The target was a Flavobacteriaceae protein annotated "Protein folding and stabilization", possibly a single domain of it.

Target sequence: MKQNKPKKKRHPFWSFFWLTFLVVSLWFAWYSFYVPSNAITWTNNFESAQKLAIKADKNIMIFFTADWCSPCRIMKREVFADNEVKKAMDSKIVSLEIDIDIINNQELVKQYNIGATPTTIFINPQGDVIDYAVGKVEKSKFLEMLERQKGLSEK

Starting minibinder sequence: DDEYYRRRRRRRILRILMTILFIIHGTIMIYQLYLDKVGIGNKEVFKLSIITLILEIILFIIMEIDDND

Here is the predicted structure of the unmutated complex.
């Protein structure tokens, strides 16, 4: 009976190890970039957001973001893709998304002194800051901020 | 034989490079998870993660070609 020598154990082991490393790296990249669609009506122009806010008598929420900002993508995934959040946002505010790396947005970035992403600000239609949060905001905190826009003043 | 020694040296160098890259990219991935918990984006960490991922893919392809040779 001819005995079969073992296949190169160092080759199969190292190939498996490096393939696993590659697969994990690619999975992590996919997870890091995954942003599901959301039904939120984003404006991307301050003038348009202001016009809508005046017409609807609503405050404006500005979400400052960047393509390289992983926590911004987490907020889009975990907060803005949530149907409860969409329902609350549609009824209470005009939504504006501002990419801090776009040259035309630099005036707004400087006006509101934005030094980090994500940053979420709430402004009245005149442009005055009502509330803000620097950094990623969890769903429960975001909904609490939305409630503070109108409901608590009646007491 | 010159070719034999060149192949052995090349494989050793590729393994060393891939090991270094494994440590660097792994550290960057762990640090990115920390930044996601803190909740503040970092442009430089993002750029490094993309660069090290691309180098990982290139080096993996080079190592597979070398193994078939």
């Amino acid at each position: 009976m001819k005995q079969n020598k073992p296949k190169k154990k160092r080759h199969p082991f190292w190939s498996f190890f490096w393939l696993t490393f590659l697969v994990v790296s690619l999975w992590f990249a996919w997870y890091s970039f995954y942003v599901p669609s959301n039904a939120i009506t984003w404006t991307n122009n301050f003038e348009s957001a202001q016009k809508l806010a005046i017409k609807a008598d609503k405050n404006i929420m500005i979400f400052f973001t960047a393509d390289w900002c992983s926590p911004c993508r987490i907020m889009k995934r975990e907060v803005f893709a949530d149907n409860e959040v969409k329902k609350a946002m549609d009824s209470k505010i005009v939504s504006l998304e501002i990419d801090i790396d776009i040259i035309n947005n630099q005036e707004l970035v400087k006006q509101y002194n934005i030094g980090a992403t994500p940053t979420t600000i709430f402004i009245n239609p005149q442009g005055d800051v009502i509330d803000y949060a620097v950094g990623k905001v969890e769903k429960s905190k975001f909904l609490e901020m939305l409630e503070r826009q109108k409901g608590l003043s009646e007491k | 034989d010159d070719e034999y020694y060149r192949r052995r040296r090349r494989r050793r160098i590729l393994r060393i490079l891939m090991t270094i890259l494994f440590i660097i990219h792994g550290t960057i991935m762990i640090y990115q998870l920390y930044l996601d918990k803190v909740g503040i984006g970092n442009k430089e960490v993002f750029k490094l993660s993309i660069i090290t991922l691309i180098l990982e893919i290139i080096l993996f392809i080079i190592m597979e070609i070398d193994d078939n040779d």

All structures here were predicted, and each effect came from comparing modelled interfaces rather than from measurement.

The first mutant was Ile40→Leu, in the loop between the binder's two helices, where isoleucine rested against target Ala116 and Val134. In the prediction it looked like neither a better nor a worse binder than the starting design, which remained the current lead. Leucine only grazed target Pro71, Ala116, Thr117, Val134 and Gly135, so snug packing here probably mattered little.

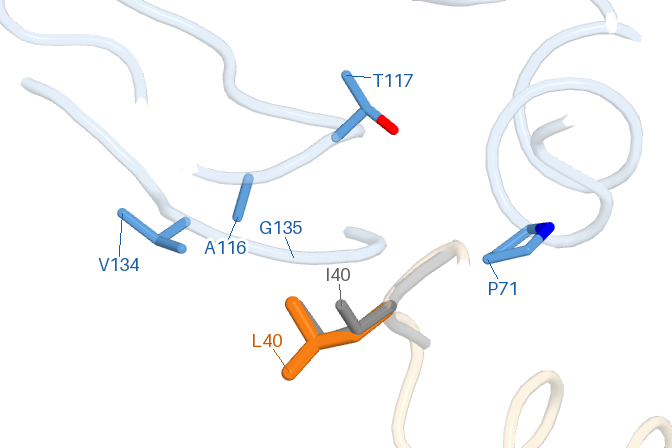
Ile40→Leu beside target Pro71, Ala116, Thr117, Val134 and Gly135, with the old side chain gray, the new one orange and target residues blue. Throughout, dashed lines are the polar contacts of just the one model drawn; the text goes by what most predictions agree on, which may be fewer bonds.

Lys43→Arg changed a residue early in the binder's second helix that lay against target Trp68. As modelled, it appeared to leave binding unaffected. Arginine kept the tryptophan contact and added a salt bridge to target Asp101, but such a pair may barely repay the cost of shedding water.

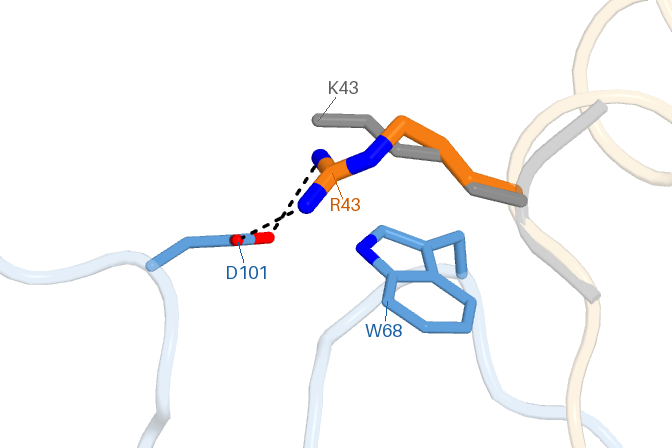
Lys43→Arg with target Trp68 and Asp101.

Further along that helix, Ile50→Met replaced a side chain that leaned on target Phe33. Carrying it, the binder was predicted to bind like the current lead. Methionine met the same ring, suggesting that either aliphatic shape could cover it.

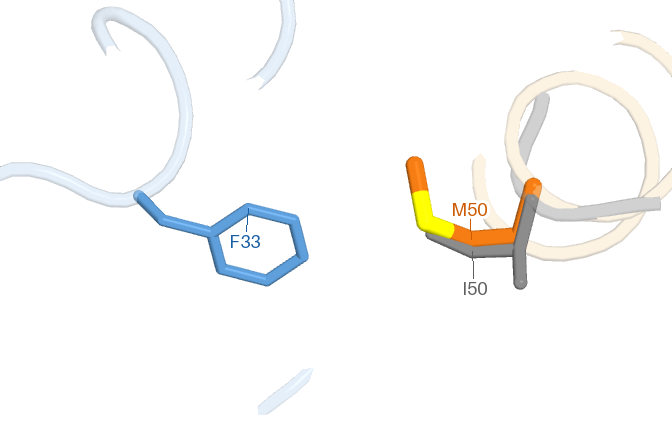
Ile50→Met with target Phe33.

Phe22→Val fell in the binder's first helix, where the ring touched target Phe17, Trp18 and Phe21. With this substitution, the target was expected to find the binder an unchanged partner. Valine lost Phe17 but held the other two, while binder Leu53 picked up target Leu26 and binder Met63 reached target Trp18. Those gains may have offset the smaller side chain.

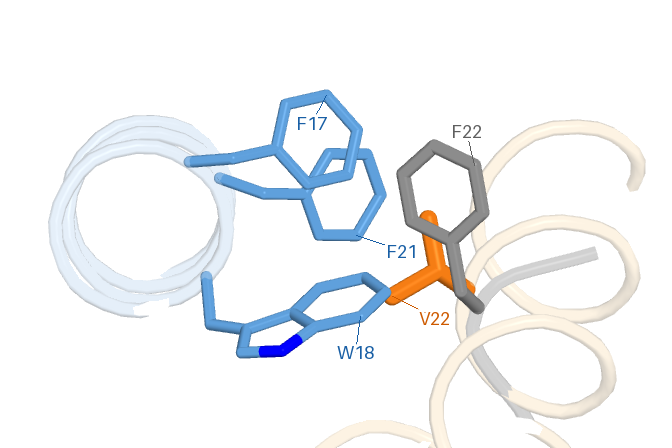
Phe22→Val with target Phe17, Trp18 and Phe21.

Arg15→Met, also in the first helix, replaced an arginine that had no persistent contact with the target. The mutant looked like a better binder in the prediction and became the current lead. Methionine settled against target Trp14 and Trp18. Elsewhere, binder Arg11 gained a hydrogen bond to the backbone of target Lys8, and binder Met63 now packed against target Arg10 and hydrogen-bonded to it through its own backbone. A flexible, nonpolar side chain suits tryptophan faces, and removing a positive charge may also have let the target's basic N-terminal stretch come closer.

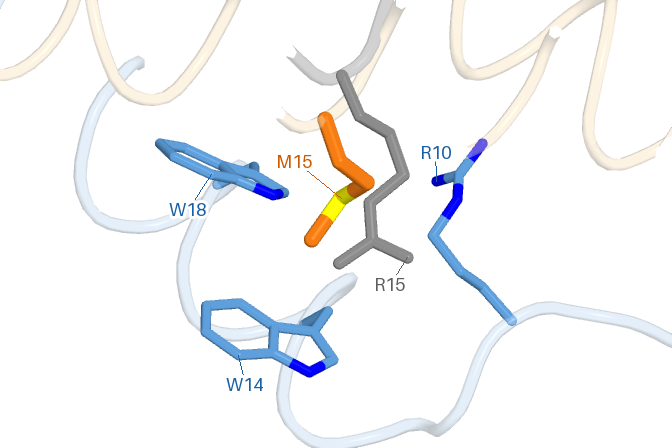
Arg15→Met with target Arg10, Trp14 and Trp18.

On that background, Lys43→Glu reversed the charge of the binder residue lying on target Trp68. The modelled substitution seemed to have no real effect on binding and was not kept. Glutamate still contacted the ring, although it put a like charge near target Asp101. With lysine, arginine and glutamate all tolerated, the shared aliphatic stem probably counted for more than the charged tip.

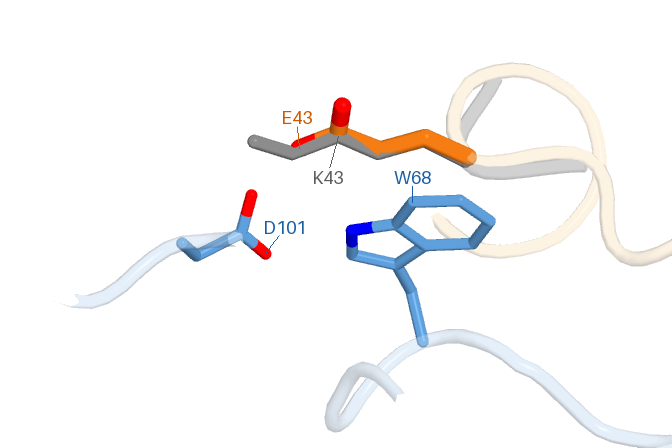
Lys43→Glu with target Trp68 and Asp101.

Asp67→Tyr lay near the end of the binder's second helix, where aspartate nestled against target Lys9 and Arg10 and hydrogen-bonded to the Arg10 backbone. With tyrosine, the binder was predicted to bind worse than the current lead, so aspartate stayed. Only the packing on Arg10 survived, and binder Met63 lost both its interactions with that arginine. A small carboxylate suits a basic segment with exposed backbone, and the bulky, neutral ring probably dislodged it.

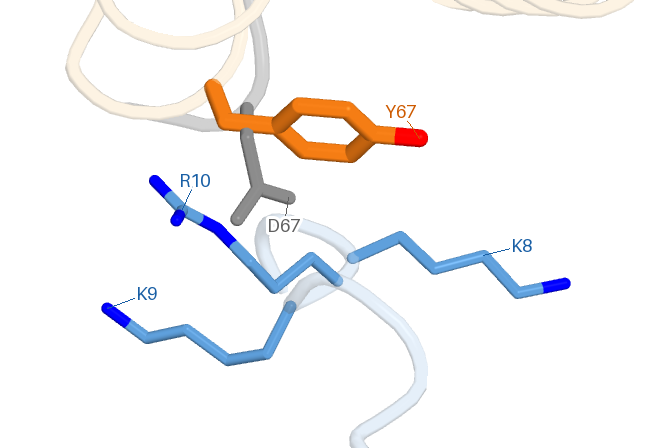
Asp67→Tyr with target Lys8, Lys9 and Arg10.

One helical turn earlier, Met63→Pro changed the binder residue that held target Arg10 through packing and a backbone hydrogen bond. The target was predicted to find this mutant a far looser partner, and it was discarded. Proline hardly reached Arg10, and the damage spread to the first helix: binder Arg11, Met15 and Met18 lost their contacts with target Lys8, Trp18 and Phe21, respectively. Proline lacks an amide hydrogen and bends helices, so it probably disturbed how the whole binder sat.

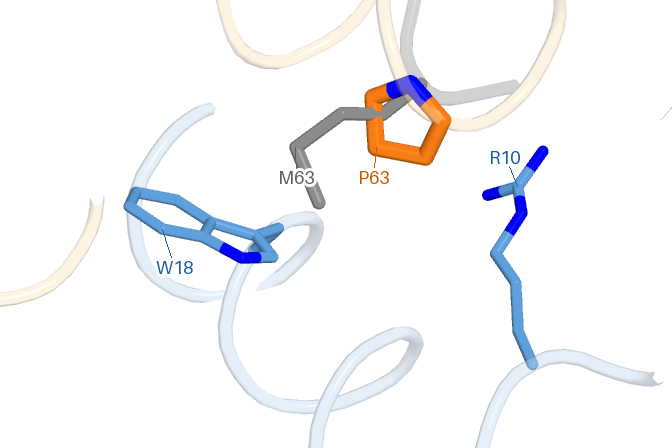
Met63→Pro with target Arg10 and Trp18.

Back in the binder's loop, Asn42→His replaced a residue that only brushed target Trp68. Its model looked neither better nor worse than the current lead. Histidine made equally faint contact, as might be expected at the rim of an interface.

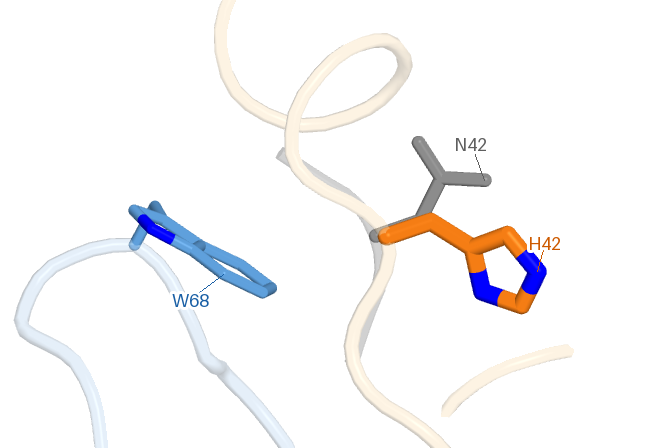
Asn42→His with target Trp68.

Phe46→Asp, in the binder's second helix, exchanged a ring that packed against target Phe33 and Trp68 for a short acid. In the model it appeared to enhance binding, and this mutant became the current lead. Aspartate still touched both aromatics and formed a salt bridge with target Arg73. The site was apparently more polar than its two rings suggested, and the gain could have come from the charge pair, from reduced bulk, or from both.

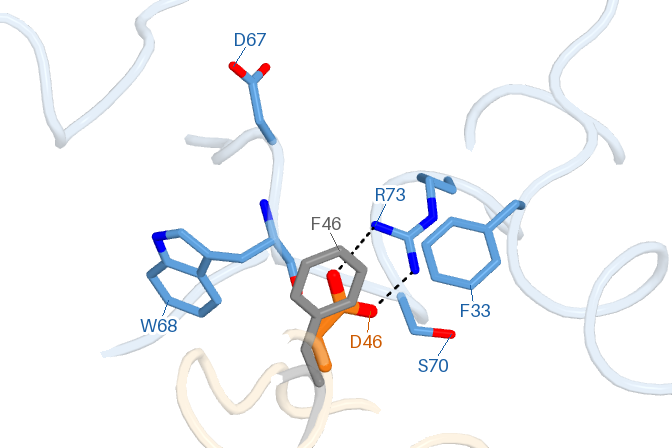
Phe46→Asp with target Phe33, Asp67, Trp68, Ser70 and Arg73.

Asp46→Thr then replaced that new aspartate, which contacted target Phe33, Trp68 and Arg73. Carrying threonine, the binder was computed to bind about as well as the current lead, which kept aspartate. The salt bridge and the Phe33 contact disappeared, but threonine packed against Trp68 and hydrogen-bonded to its backbone. The charge was therefore dispensable, and the likelier requirement was a small polar side chain able to find a partner.

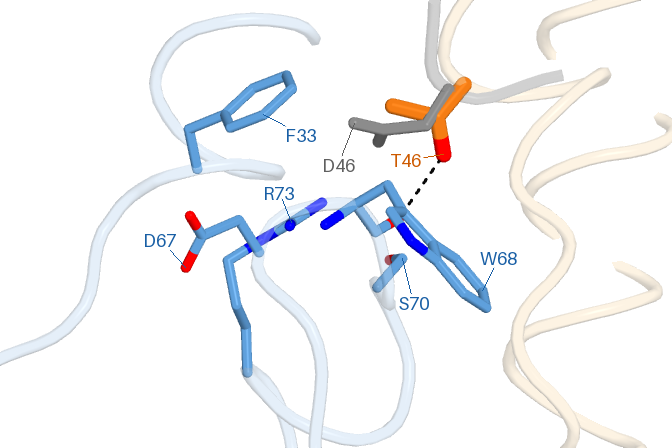
Asp46→Thr with target Phe33, Asp67, Trp68, Ser70 and Arg73.

Asp36→Asn sat late in the binder's first helix, where aspartate hydrogen-bonded to target Ser70 and touched target Ile74. The prediction was that the target would find it much the same partner. Asparagine preserved both interactions, implying that size and hydrogen bonding mattered more here than charge.

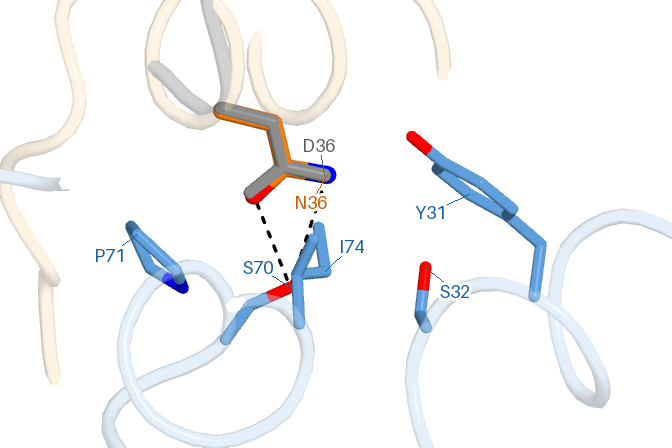
Asp36→Asn with target Tyr31, Ser32, Ser70, Pro71 and Ile74.

Toward the other end of that helix, Arg8→Glu replaced a positive charge that lay close to target Lys8. This mutant was predicted to be no better or worse a binder than the current lead. The like-charge pairing went away, but glutamate found no lasting partner. Water may already have screened most of the repulsion.

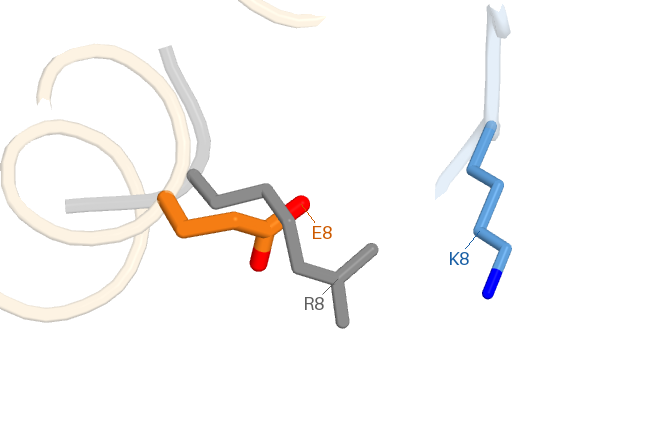
Binder Arg8→Glu with target Lys8.

Asp69→Gln changed the binder's C-terminal residue, which just skimmed target Lys7. When modelled, it appeared to leave binding as it was. Glutamine was just as marginal, probably because a chain end is too mobile to contribute much.

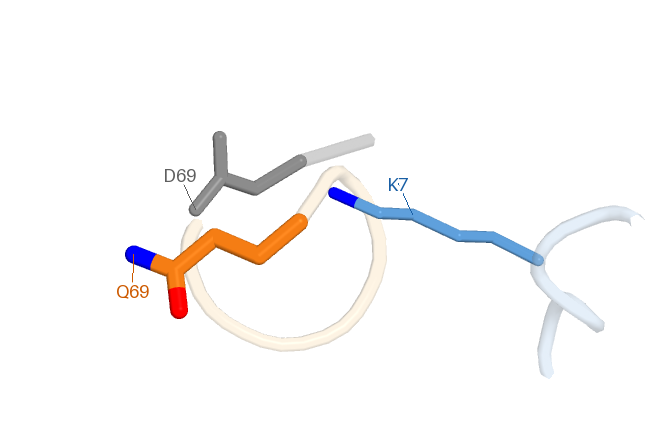
Asp69→Gln with target Lys7.

Near the binder's N-terminus, Glu3→Ile replaced a residue with no stable target contact. With isoleucine, the binder was expected to bind like the current lead. The new side chain made no stable contact either, so its hydrophobic surface presumably had nothing to bury against.

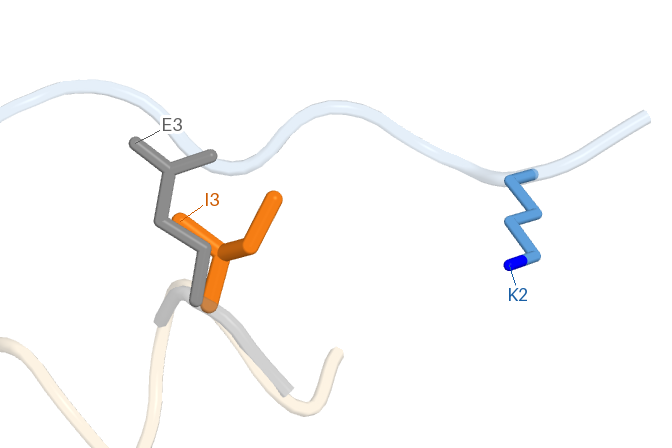
Glu3→Ile with target Lys2.

Asn68→Ser, at the end of the binder's second helix, shortened a residue that hydrogen-bonded to target Lys9 and, through its backbone, to target Lys7. The target was predicted to find this an essentially unchanged partner. Serine kept the backbone bond and lost the one to Lys9, which evidently added little.

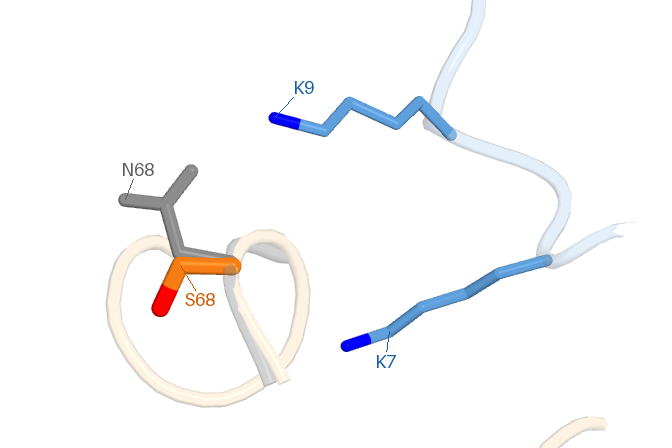
Asn68→Ser with target Lys7 and Lys9.

Phe60→Tyr added a hydroxyl to a ring in the binder's second helix that lay across target Trp18, Leu19 and Leu22. In the prediction, the mutant looked on a par with the current lead. Tyrosine kept all three contacts, suggesting that the ring did the work and the hydroxyl was simply accommodated.

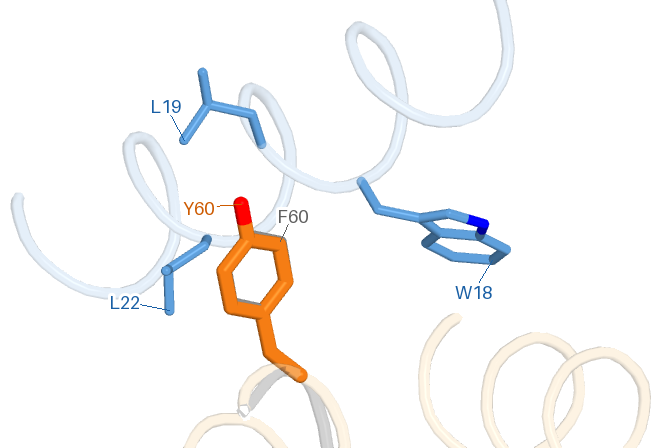
Phe60→Tyr with target Trp18, Leu19 and Leu22.

Ile40→Lys put a charge in the binder's loop, where isoleucine in the current lead touched only target Ala116. The modelled change seemed to leave binding unaffected and was not adopted. Lysine also rested on Ala116, presumably through its aliphatic stem. As with leucine, the side chain may have mattered little because the flanking binder residues, Gly39 and Gly41, held the loop through backbone hydrogen bonds to target Lys136 and Thr117.

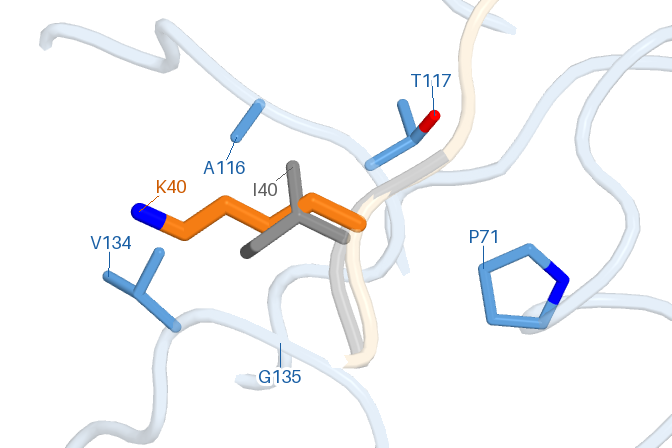
Ile40→Lys with target Pro71, Ala116, Thr117, Val134 and Gly135.

The best design overall carried just two substitutions, Arg15→Met and Phe46→Asp. It was predicted to bind far better than the starting design, and its interface was modelled with confidence.

Final sequence: DDEYYRRRRRRRILMILMTILFIIHGTIMIYQLYLDKVGIGNKEVDKLSIITLILEIILFIIMEIDDND

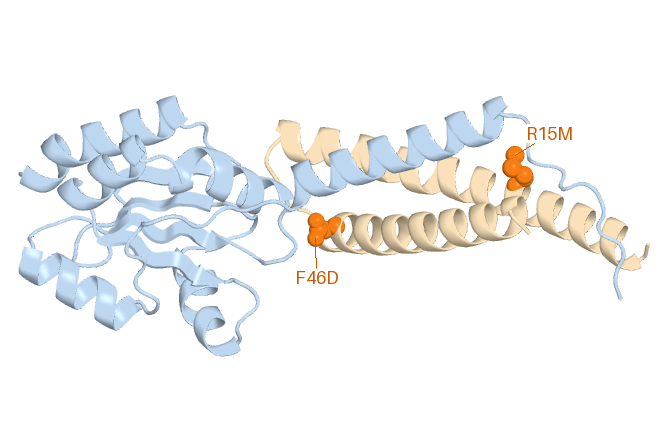
The final complex, with the target pale blue, the binder pale orange and the side chains that differ from the start shown as orange spheres.

For this target, the predictions favored a largely nonpolar face against the helix running from Trp14 to Phe33. Binder positions 15, 18, 22, 29, 33, 50, 53 and 60 supplied it, alongside His25, Gln32 and the hydrogen-bonding Glu56. Methionine was preferred to arginine at 15, while valine at 22, methionine at 50 and tyrosine at 60 were tolerated. The rest of that face was not varied, so its importance rested on the modelled contacts alone.

Around target Trp68, Ser70 and Arg73, the models favored small polar residues: aspartate or threonine rather than phenylalanine at binder position 46, and aspartate or asparagine at 36. Position 43 accepted long side chains of either charge. Against the target's basic Lys7 to Arg10 stretch, they favored an unbroken helix through binder Met63 and a compact acid at 67, making proline at 63 and tyrosine at 67 the substitutions to avoid. The changes tried at binder positions 3, 8, 40, 42, 68 and 69 brought no predicted benefit, and neither adding a salt bridge nor relieving a like-charge pair at the margins was enough to improve predicted binding.